Biochemist: The target is a glutathione peroxidase from Basidiomycota: MTSEEIKKKVEDAINDHAIVAFTKSHCPYCKATKKTFEELNKEIHVVELDQCEDGAEIQAYLKTKTGQGTVPNIFIHQNHIGGNSDLQKLKEEGELLKMFH

The starting nanobody, numbered sequentially like the target, is: QVQLVESGGGLVQAGDSLRLSCAASGLTLSTHYMGWFRQAPGREREFVASIDPAGGTDYGTDSVKGRFAISRDNAKNTMYLQMNSLKPEDTAVYYCAASSLSSFIGPGSYWGQGTQVTVSS

The two are predicted to dock like this:
């Protein structure tokens, strides 16, 4: 895919879903992220980068966009949250639920 | 009350060097993730470099890596971006950012107003 096609794919995923996470299928932190949203009864759109032909290009684009080259890479209402540790920190501080509005 | 102020931008020629500064007040640099982003006209803002609270650094694209160096001076509460071997494609507004999280774009992040860097051929 071209770089413009990769950008469009990523931006569409972020814009079309309230919660999106870019993940890899066997990543323990990605599993912890999914579990956190499940426990909060929040639907999450998951893009599994190791299941996509363009996964590496998507991950590179996300780094250019956000500064984060790792998974999970989490967005809530188009706001970049970060990885699992950032998600858990927001949850522990009582700030996570505020972000779903 | 948090304020980030960039300085050191300007007009230079290809091959020149510049050093950008980001002076912080209202937060302590050493406890925050600090970063540089840039935006050229008609393009999306893009990640340039970051430094974490432990002093670990990261860089955006391969074209930046090896030419730019991020650093900080905790005593001055100031972050720097040394830009060497500048190219016309480095022309952009450069923004510094700070966050208590590893995310610069989400809640709890702070951004400066930007400083213009223009590289002529």
């Amino acid at each position: 895919m071209t770089s413009e096609e990769i950008k469009k794919k990523v931006e569409d995923a972020i814009n079309d879903h309230a919660i999106v996470a870019f993940t890899k299928s066997h990543c323990p932190y990605c599993k912890a992220t999914k579990k956190t949203f499940e426990e909060l009864n929040k639907e999450i759109h998951v893009v599994e980068l190791d299941q996509c032909e363009d996964g590496a290009e998507i991950q590179a684009y996300l780094k250019t966009k956000t500064g984060q080259g790792t998974v999970p890479n989490i967005f809530i209402h188009q706001n970049h949250i970060g990885g699992n540790s950032d998600l858990q920190k927001l949850k522990e501080e009582g700030e996570l639920l505020k972000m779903f509005h | 009350q948090v304020q980030l102020v960039e300085s050191g931008g300007g007009l230079v020629q290809a091959g020149d060097s510049l050093r950008l500064s980001c002076a912080a007040s209202g937060l302590t640099l050493s406890t925050h993730y600090m970063g540089w982003f840039r935006q050229a006209p008609g393009r999306e803002r893009e990640f340039v470099a970051s430094i974490d609270p432990a002093g670990g650094t990261d860089y955006g694209t391969d074209s930046v890596k090896g030419r730019f160096a991020i650093s900080r001076d905790n005593a001055k509460n100031t972050m720097y971006l040394q830009m060497n071997s500048l190219k016309p494609e480095d022309t952009a507004v450069y923004y510094c950012a700070a966050s208590s999280l590893s995310s610069f774009i989400g809640p709890g992040s702070y951004w400066g107003q930007g400083t213009q860097v223009t590289v002529s051929s």

Structural biologist: None of these binders has been made or assayed, so every structure and outcome is a prediction.

Biochemist: The first trial puts tryptophan in place of the binder's Asp58, a CDR2 residue that forms a salt bridge with target Lys63. What happens?

Structural biologist: A large predicted loss, with no reliable binding mode. Tryptophan adds bulk and cannot pair with lysine's charge, so the salt bridge probably matters.

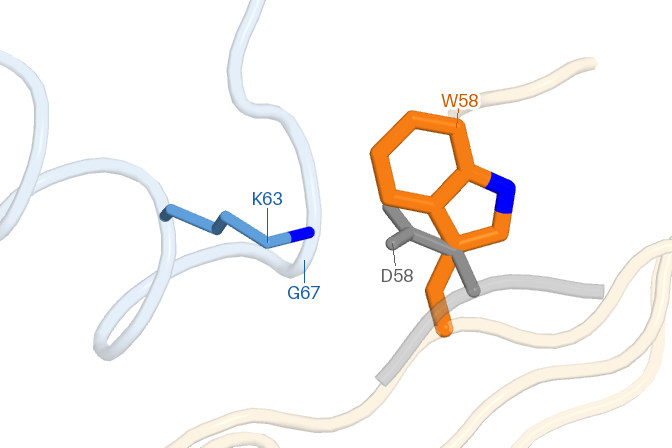
Tryptophan in place of Asp58 near Lys63 and Gly67, with the old side chain gray, the new one orange and target residues blue. Each close-up shows one of several predicted models, with close polar atoms joined by dashes; a bond that most other predictions lack is treated as absent in the text.

Biochemist: What about phenylalanine in place of Leu29, in CDR1, which has no consistent target contact?

Structural biologist: It is predicted to be tolerated. The ring makes no lasting contact either, and the baseline stands.

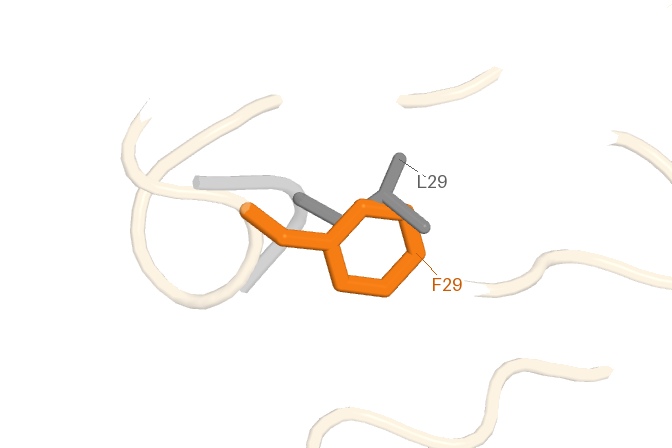
Phenylalanine in place of Leu29, with no target residue close enough to draw.

Biochemist: Ser103, in CDR3, rests against target His80 and hydrogen-bonds to both its side chain and backbone. And with lysine there?

Structural biologist: The modelled interface deteriorates. Lysine lies against target His80 and Ile81 but makes neither bond. Serine's short reach seems to position its hydroxyl well.

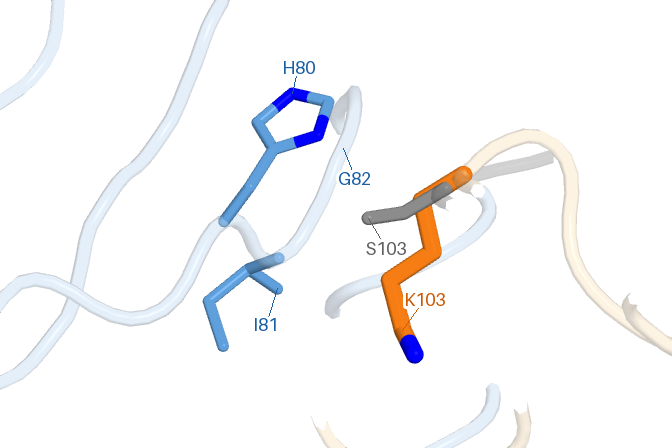
Lysine in place of Ser103, beside target His80, Ile81 and Gly82.

Biochemist: Next come two swaps: isoleucine in place of Gly56, in CDR2 and without steady contacts, and tyrosine in place of Pro107, in CDR3 against target Met99.

Structural biologist: Together they give a predicted gain and become the baseline. Ile56 finds no partner, while Tyr107 spreads over target Leu90, Glu95 and Met99 and hydrogen-bonds to Glu95. That broader surface may help, but neither swap is isolated.

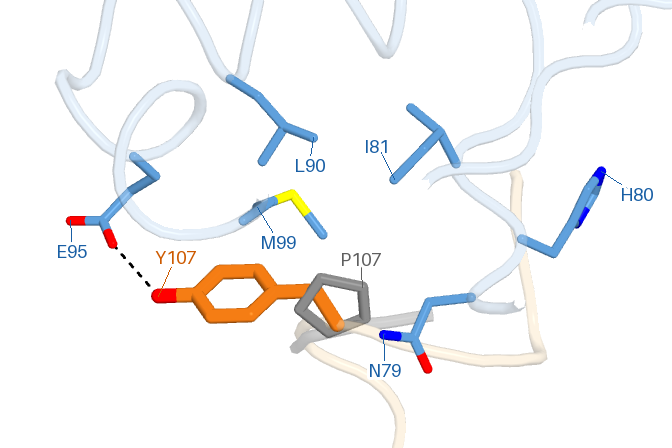
Tyrosine in place of Pro107, among target Asn79, His80, Ile81, Leu90, Glu95 and Met99.

Biochemist: Can glutamine take the place of Ser103, with its hydrogen bonds to target His80?

Structural biologist: That is predicted to be damaging. Glutamine reaches along target His80, Ile81 and Gly82, yet both bonds vanish. Polarity alone apparently isn't enough.

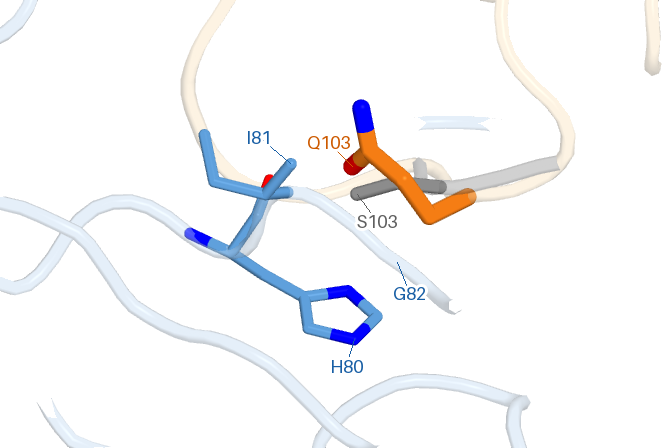
Glutamine in place of Ser103, beside target His80, Ile81 and Gly82.

Biochemist: How does valine fare in place of Ile105, which sits in CDR3 against target His80?

Structural biologist: The prediction hardly moves, so isoleucine stays. Valine touches target Thr66 and His80, suggesting that a slightly smaller branched side chain serves equally well.

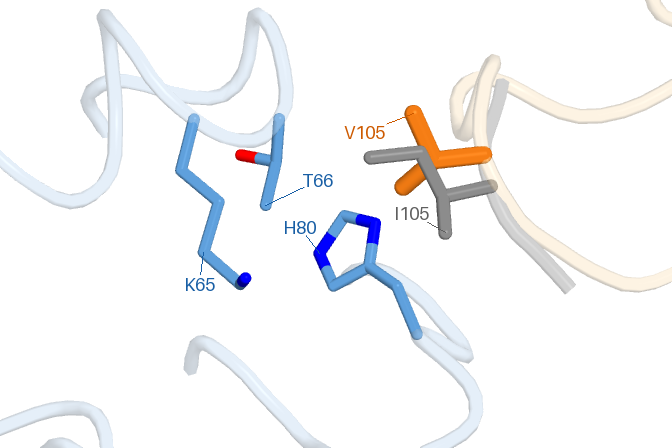
Valine in place of Ile105, near target Lys65, Thr66 and His80.

Biochemist: Now asparagine in place of Tyr59, in CDR2, with glutamate in place of Leu101, in CDR3. Tyr59 has a backbone hydrogen bond with target Lys63, and Leu101 nestles against target Lys89 and Leu90.

Structural biologist: The pair brings a large predicted loss, and no convincing complex emerges. Glutamate puts a charge on a greasy patch, near target Asp86 and Glu93, which could be costly. Losing the tyrosine may also contribute.

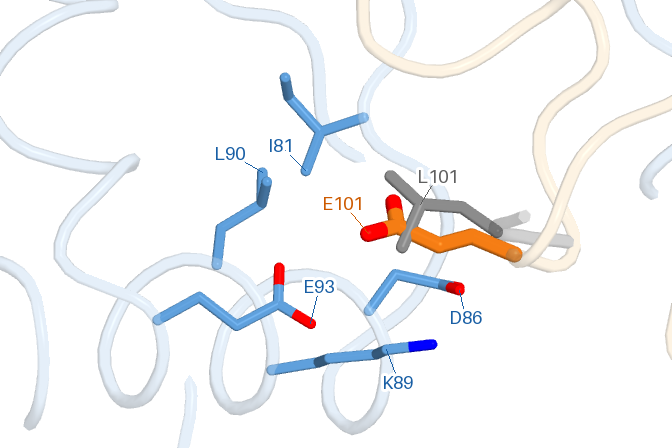
Glutamate in place of Leu101, with target Ile81, Asp86, Lys89, Leu90 and Glu93.

Biochemist: Gly108, in CDR3, has no regular partner on the target. What does arginine do in its place?

Structural biologist: The modelled interface improves, and arginine joins the baseline. It forms a salt bridge with target Glu93, although the binder's Tyr107 stops packing against target Glu95. The new charge pair probably outweighs that.

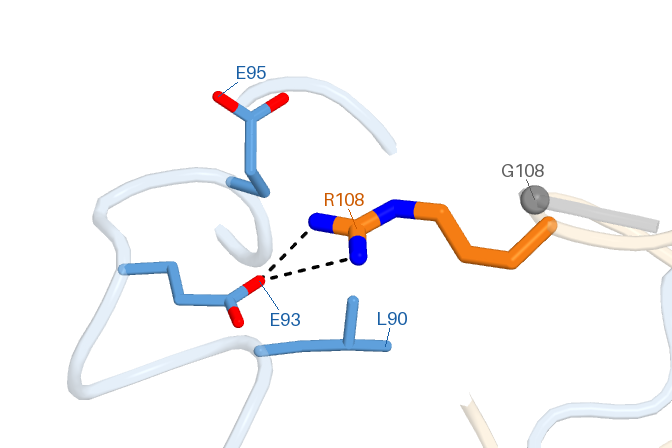
Arginine in place of Gly108, near target Leu90, Glu93 and Glu95.

Biochemist: On this baseline, what about phenylalanine in place of Leu29, still off the interface?

Structural biologist: No appreciable change is predicted. The ring stays clear of the target too, and leucine remains.

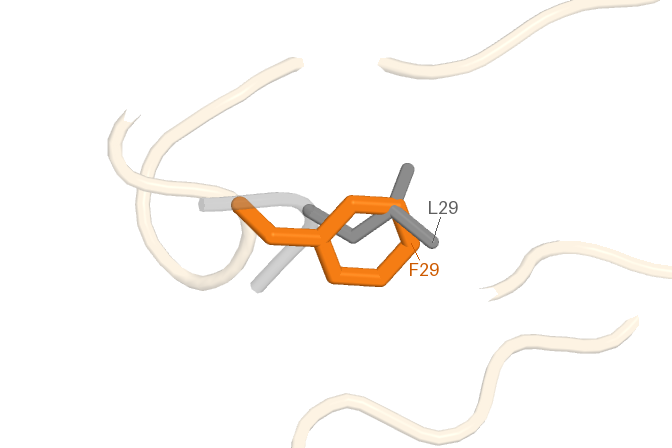
Phenylalanine in place of Leu29, with no target residue in range.

Biochemist: And lysine in place of Ser103, which now touches target Ile81 as well as bonding to His80?

Structural biologist: A predicted loss. Lysine contacts target His80, Ile81 and Gly82, and this time keeps the bond to the histidine's backbone. The bond to its side chain is missing in every replacement here, making that the likeliest cause.

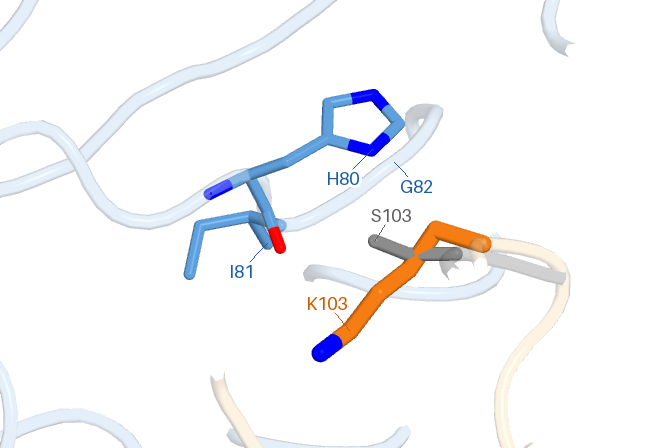
Lysine in place of Ser103, alongside target His80, Ile81 and Gly82.

Biochemist: Phe104, in CDR3, only grazes target Thr66. What follows from leucine in its place?

Structural biologist: This swap is predicted to be strongly advantageous and is carried forward. Leucine has no steady target contact, so the contacts don't explain it. Perhaps the loop settles better without the ring.

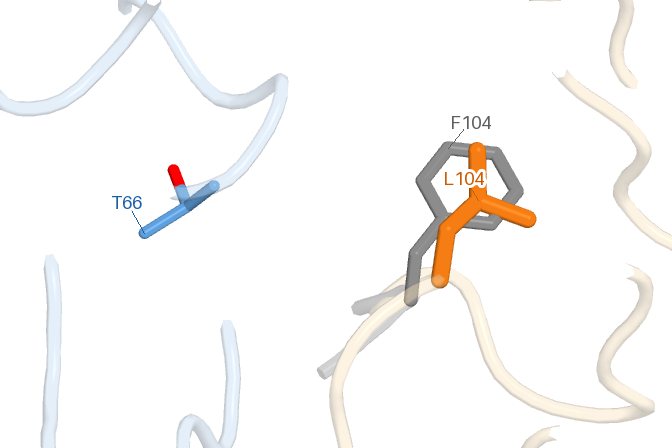
Leucine in place of Phe104, near target Thr66.

Biochemist: Suppose tyrosine takes the place of Arg108, the partner of target Glu93.

Structural biologist: The modelled interface deteriorates sharply, leaving no trustworthy placement of the binder. Tyrosine cannot form the salt bridge, which supports a role for positive charge here.

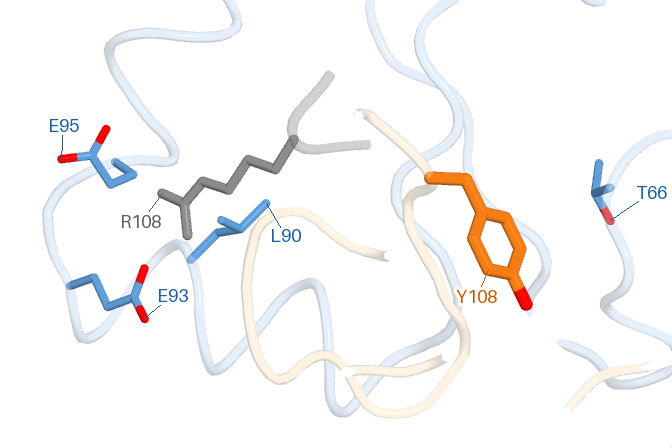
Tyrosine in place of Arg108, laid onto the earlier design's pose, with target Thr66, Leu90, Glu93 and Glu95.

Biochemist: With Leu104 in the binder, how does phenylalanine do in place of Leu29, which still lacks a partner?

Structural biologist: Once more it is predicted to be tolerated, without being adopted. Neither residue engages the target.

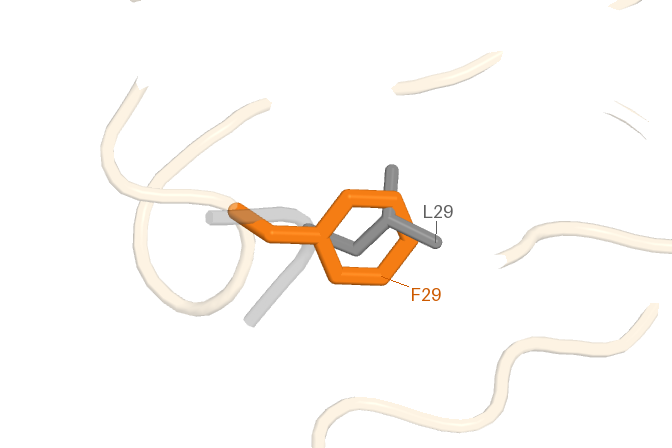
Phenylalanine in place of Leu29, with no target residue nearby.

Biochemist: Ile105 lies against target Thr66 and His80. What about phenylalanine in its place?

Structural biologist: The predicted loss is large. The ring meets target Lys65 and Thr66, and binder residues 105 and 107 gain backbone hydrogen bonds with target His80. But residue 105 no longer packs against that histidine. Since valine is tolerated, the ring may simply be too big.

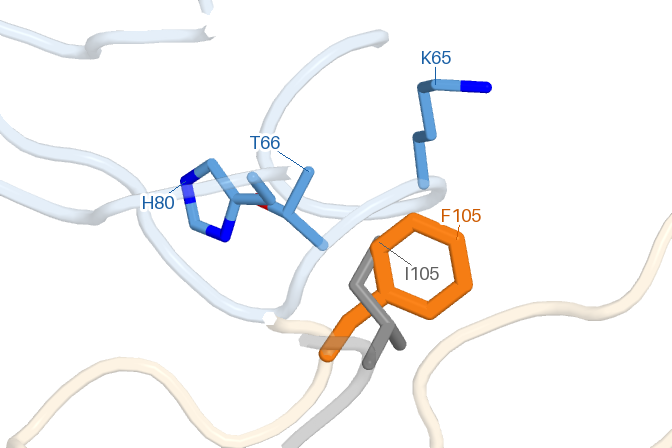
Phenylalanine in place of Ile105, near target Lys65, Thr66 and His80.

Biochemist: Take tryptophan in place of Leu101, which contacts target Lys89 and Leu90, plus leucine in place of Gly106, a CDR3 residue just brushing target His80.

Structural biologist: The combination is predicted to be severely damaging. Trp101 keeps those contacts and adds target Asp86, while Leu106 meets target Thr66 and His80. The binder's Ser102 gains a hydrogen bond to target Ser85, and its Ile105 reaches target Ile81 and Asp86. However, Ser103 loses its whole grip on target His80. Bulk from either swap may displace the loop.

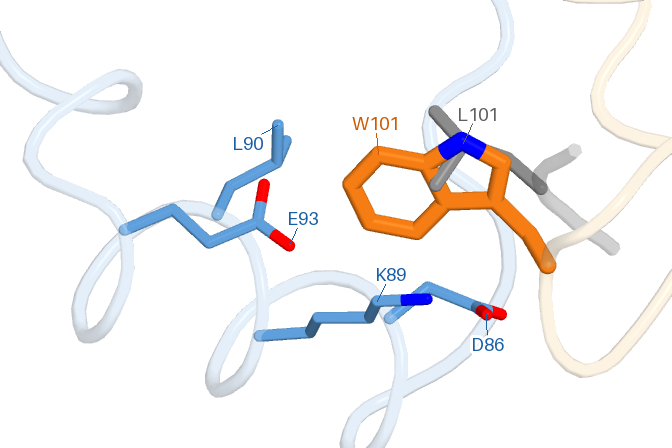
Tryptophan in place of Leu101, with target Asp86, Lys89, Leu90 and Glu93.

Biochemist: What of arginine in place of Gly106, at the edge of target His80, together with leucine in place of Arg108, which pairs with target Glu93?

Structural biologist: A large predicted loss, and the binder shifts. Arg106 touches target Gln68 and Gly82 and makes a backbone hydrogen bond with Asp86, while Leu108 holds nothing. The binder's Leu104 picks up target Lys89 and Leu90, and its framework Phe47 trades target Lys63 for Thr66. The salt bridges to target Glu93 and, from framework Glu44, to target Lys7 both disappear. That probably hurts, though the swaps can't be separated.

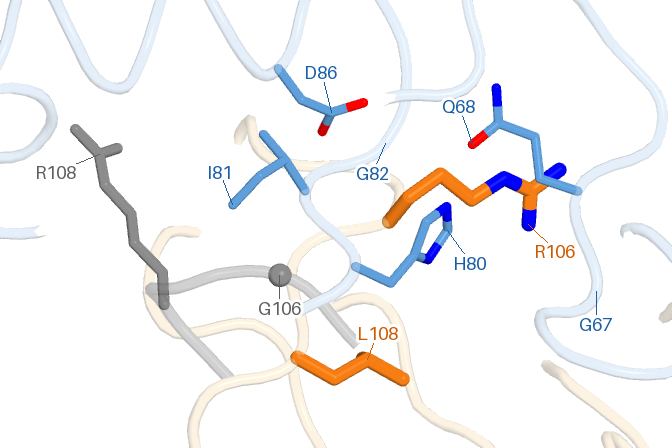
Arginine in place of Gly106 and leucine in place of Arg108, with the old binder laid onto the new pose near target Gly67, Gln68, His80, Ile81, Gly82 and Asp86.

Biochemist: Then histidine in place of Gly106, which skims target His80, with phenylalanine in place of Tyr107, which rests on target Met99?

Structural biologist: The modelled interface deteriorates. His106 touches target Ile81, and Phe107 contacts target Asn79 and Met99. The loop may need glycine's small size or flexibility, but position 106 never changes alone, so that is uncertain.

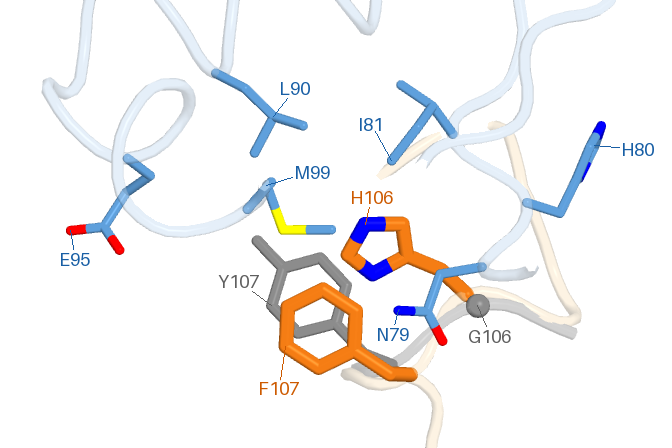
Histidine in place of Gly106 and phenylalanine in place of Tyr107, among target Asn79, His80, Ile81, Leu90, Glu95 and Met99.

Biochemist: And lysine alone in place of Tyr107, the contact with target Met99?

Structural biologist: It is predicted to be tolerated, and tyrosine stays. Lysine leaves target Met99 for Asn79, so an aromatic ring seems dispensable in this baseline.

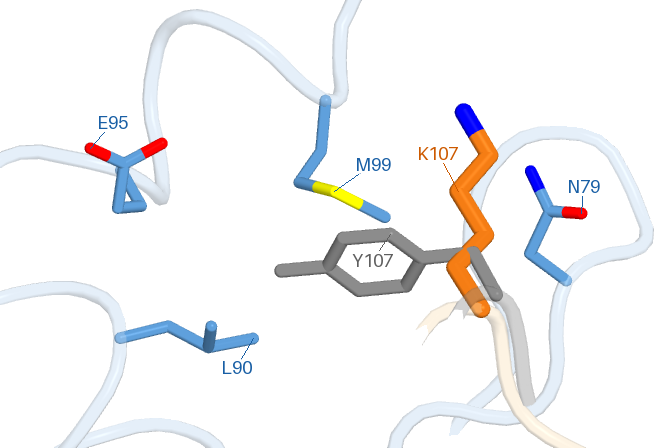
Lysine in place of Tyr107, near target Asn79, Leu90, Glu95 and Met99.

Biochemist: Which design comes out best overall?

Structural biologist: The one carrying Ile56, Leu104, Tyr107 and Arg108, a large predicted gain over the start, with a confidently modelled interface: QVQLVESGGGLVQAGDSLRLSCAASGLTLSTHYMGWFRQAPGREREFVASIDPAGITDYGTDSVKGRFAISRDNAKNTMYLQMNSLKPEDTAVYYCAASSLSSLIGYRSYWGQGTQVTVSS

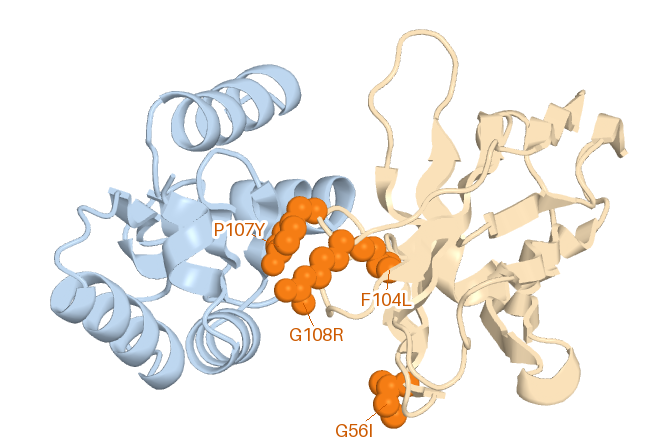
The final complex, with the target pale blue, the binder pale orange and side chains that differ from the start as orange spheres.

Biochemist: So what does this target want from a binder?

Structural biologist: The predictions favor complementary charges: Asp58 for target Lys63 and Arg108 for target Glu93. In CDR3 they favor a small hydroxyl at 103 for target His80, isoleucine or valine at 105 against target Thr66 and His80, and leucine over phenylalanine at 104. Keeping Leu101 against target Lys89 and Leu90, and glycine at 106, looks prudent, though that rests on paired swaps.

The model also retains Ser102 bonded to target Asp86, Tyr59 to target Lys63 and Glu44 to target Lys7, with framework Phe37 and Phe47 covering the target from Lys63 to Gly67. Positions 29 and 107 allow some variation. The predictions disfavor replacing the charges at 58 or 108 with aromatic rings, lengthening residue 103, or crowding 105 and 106, even where bulk adds contacts.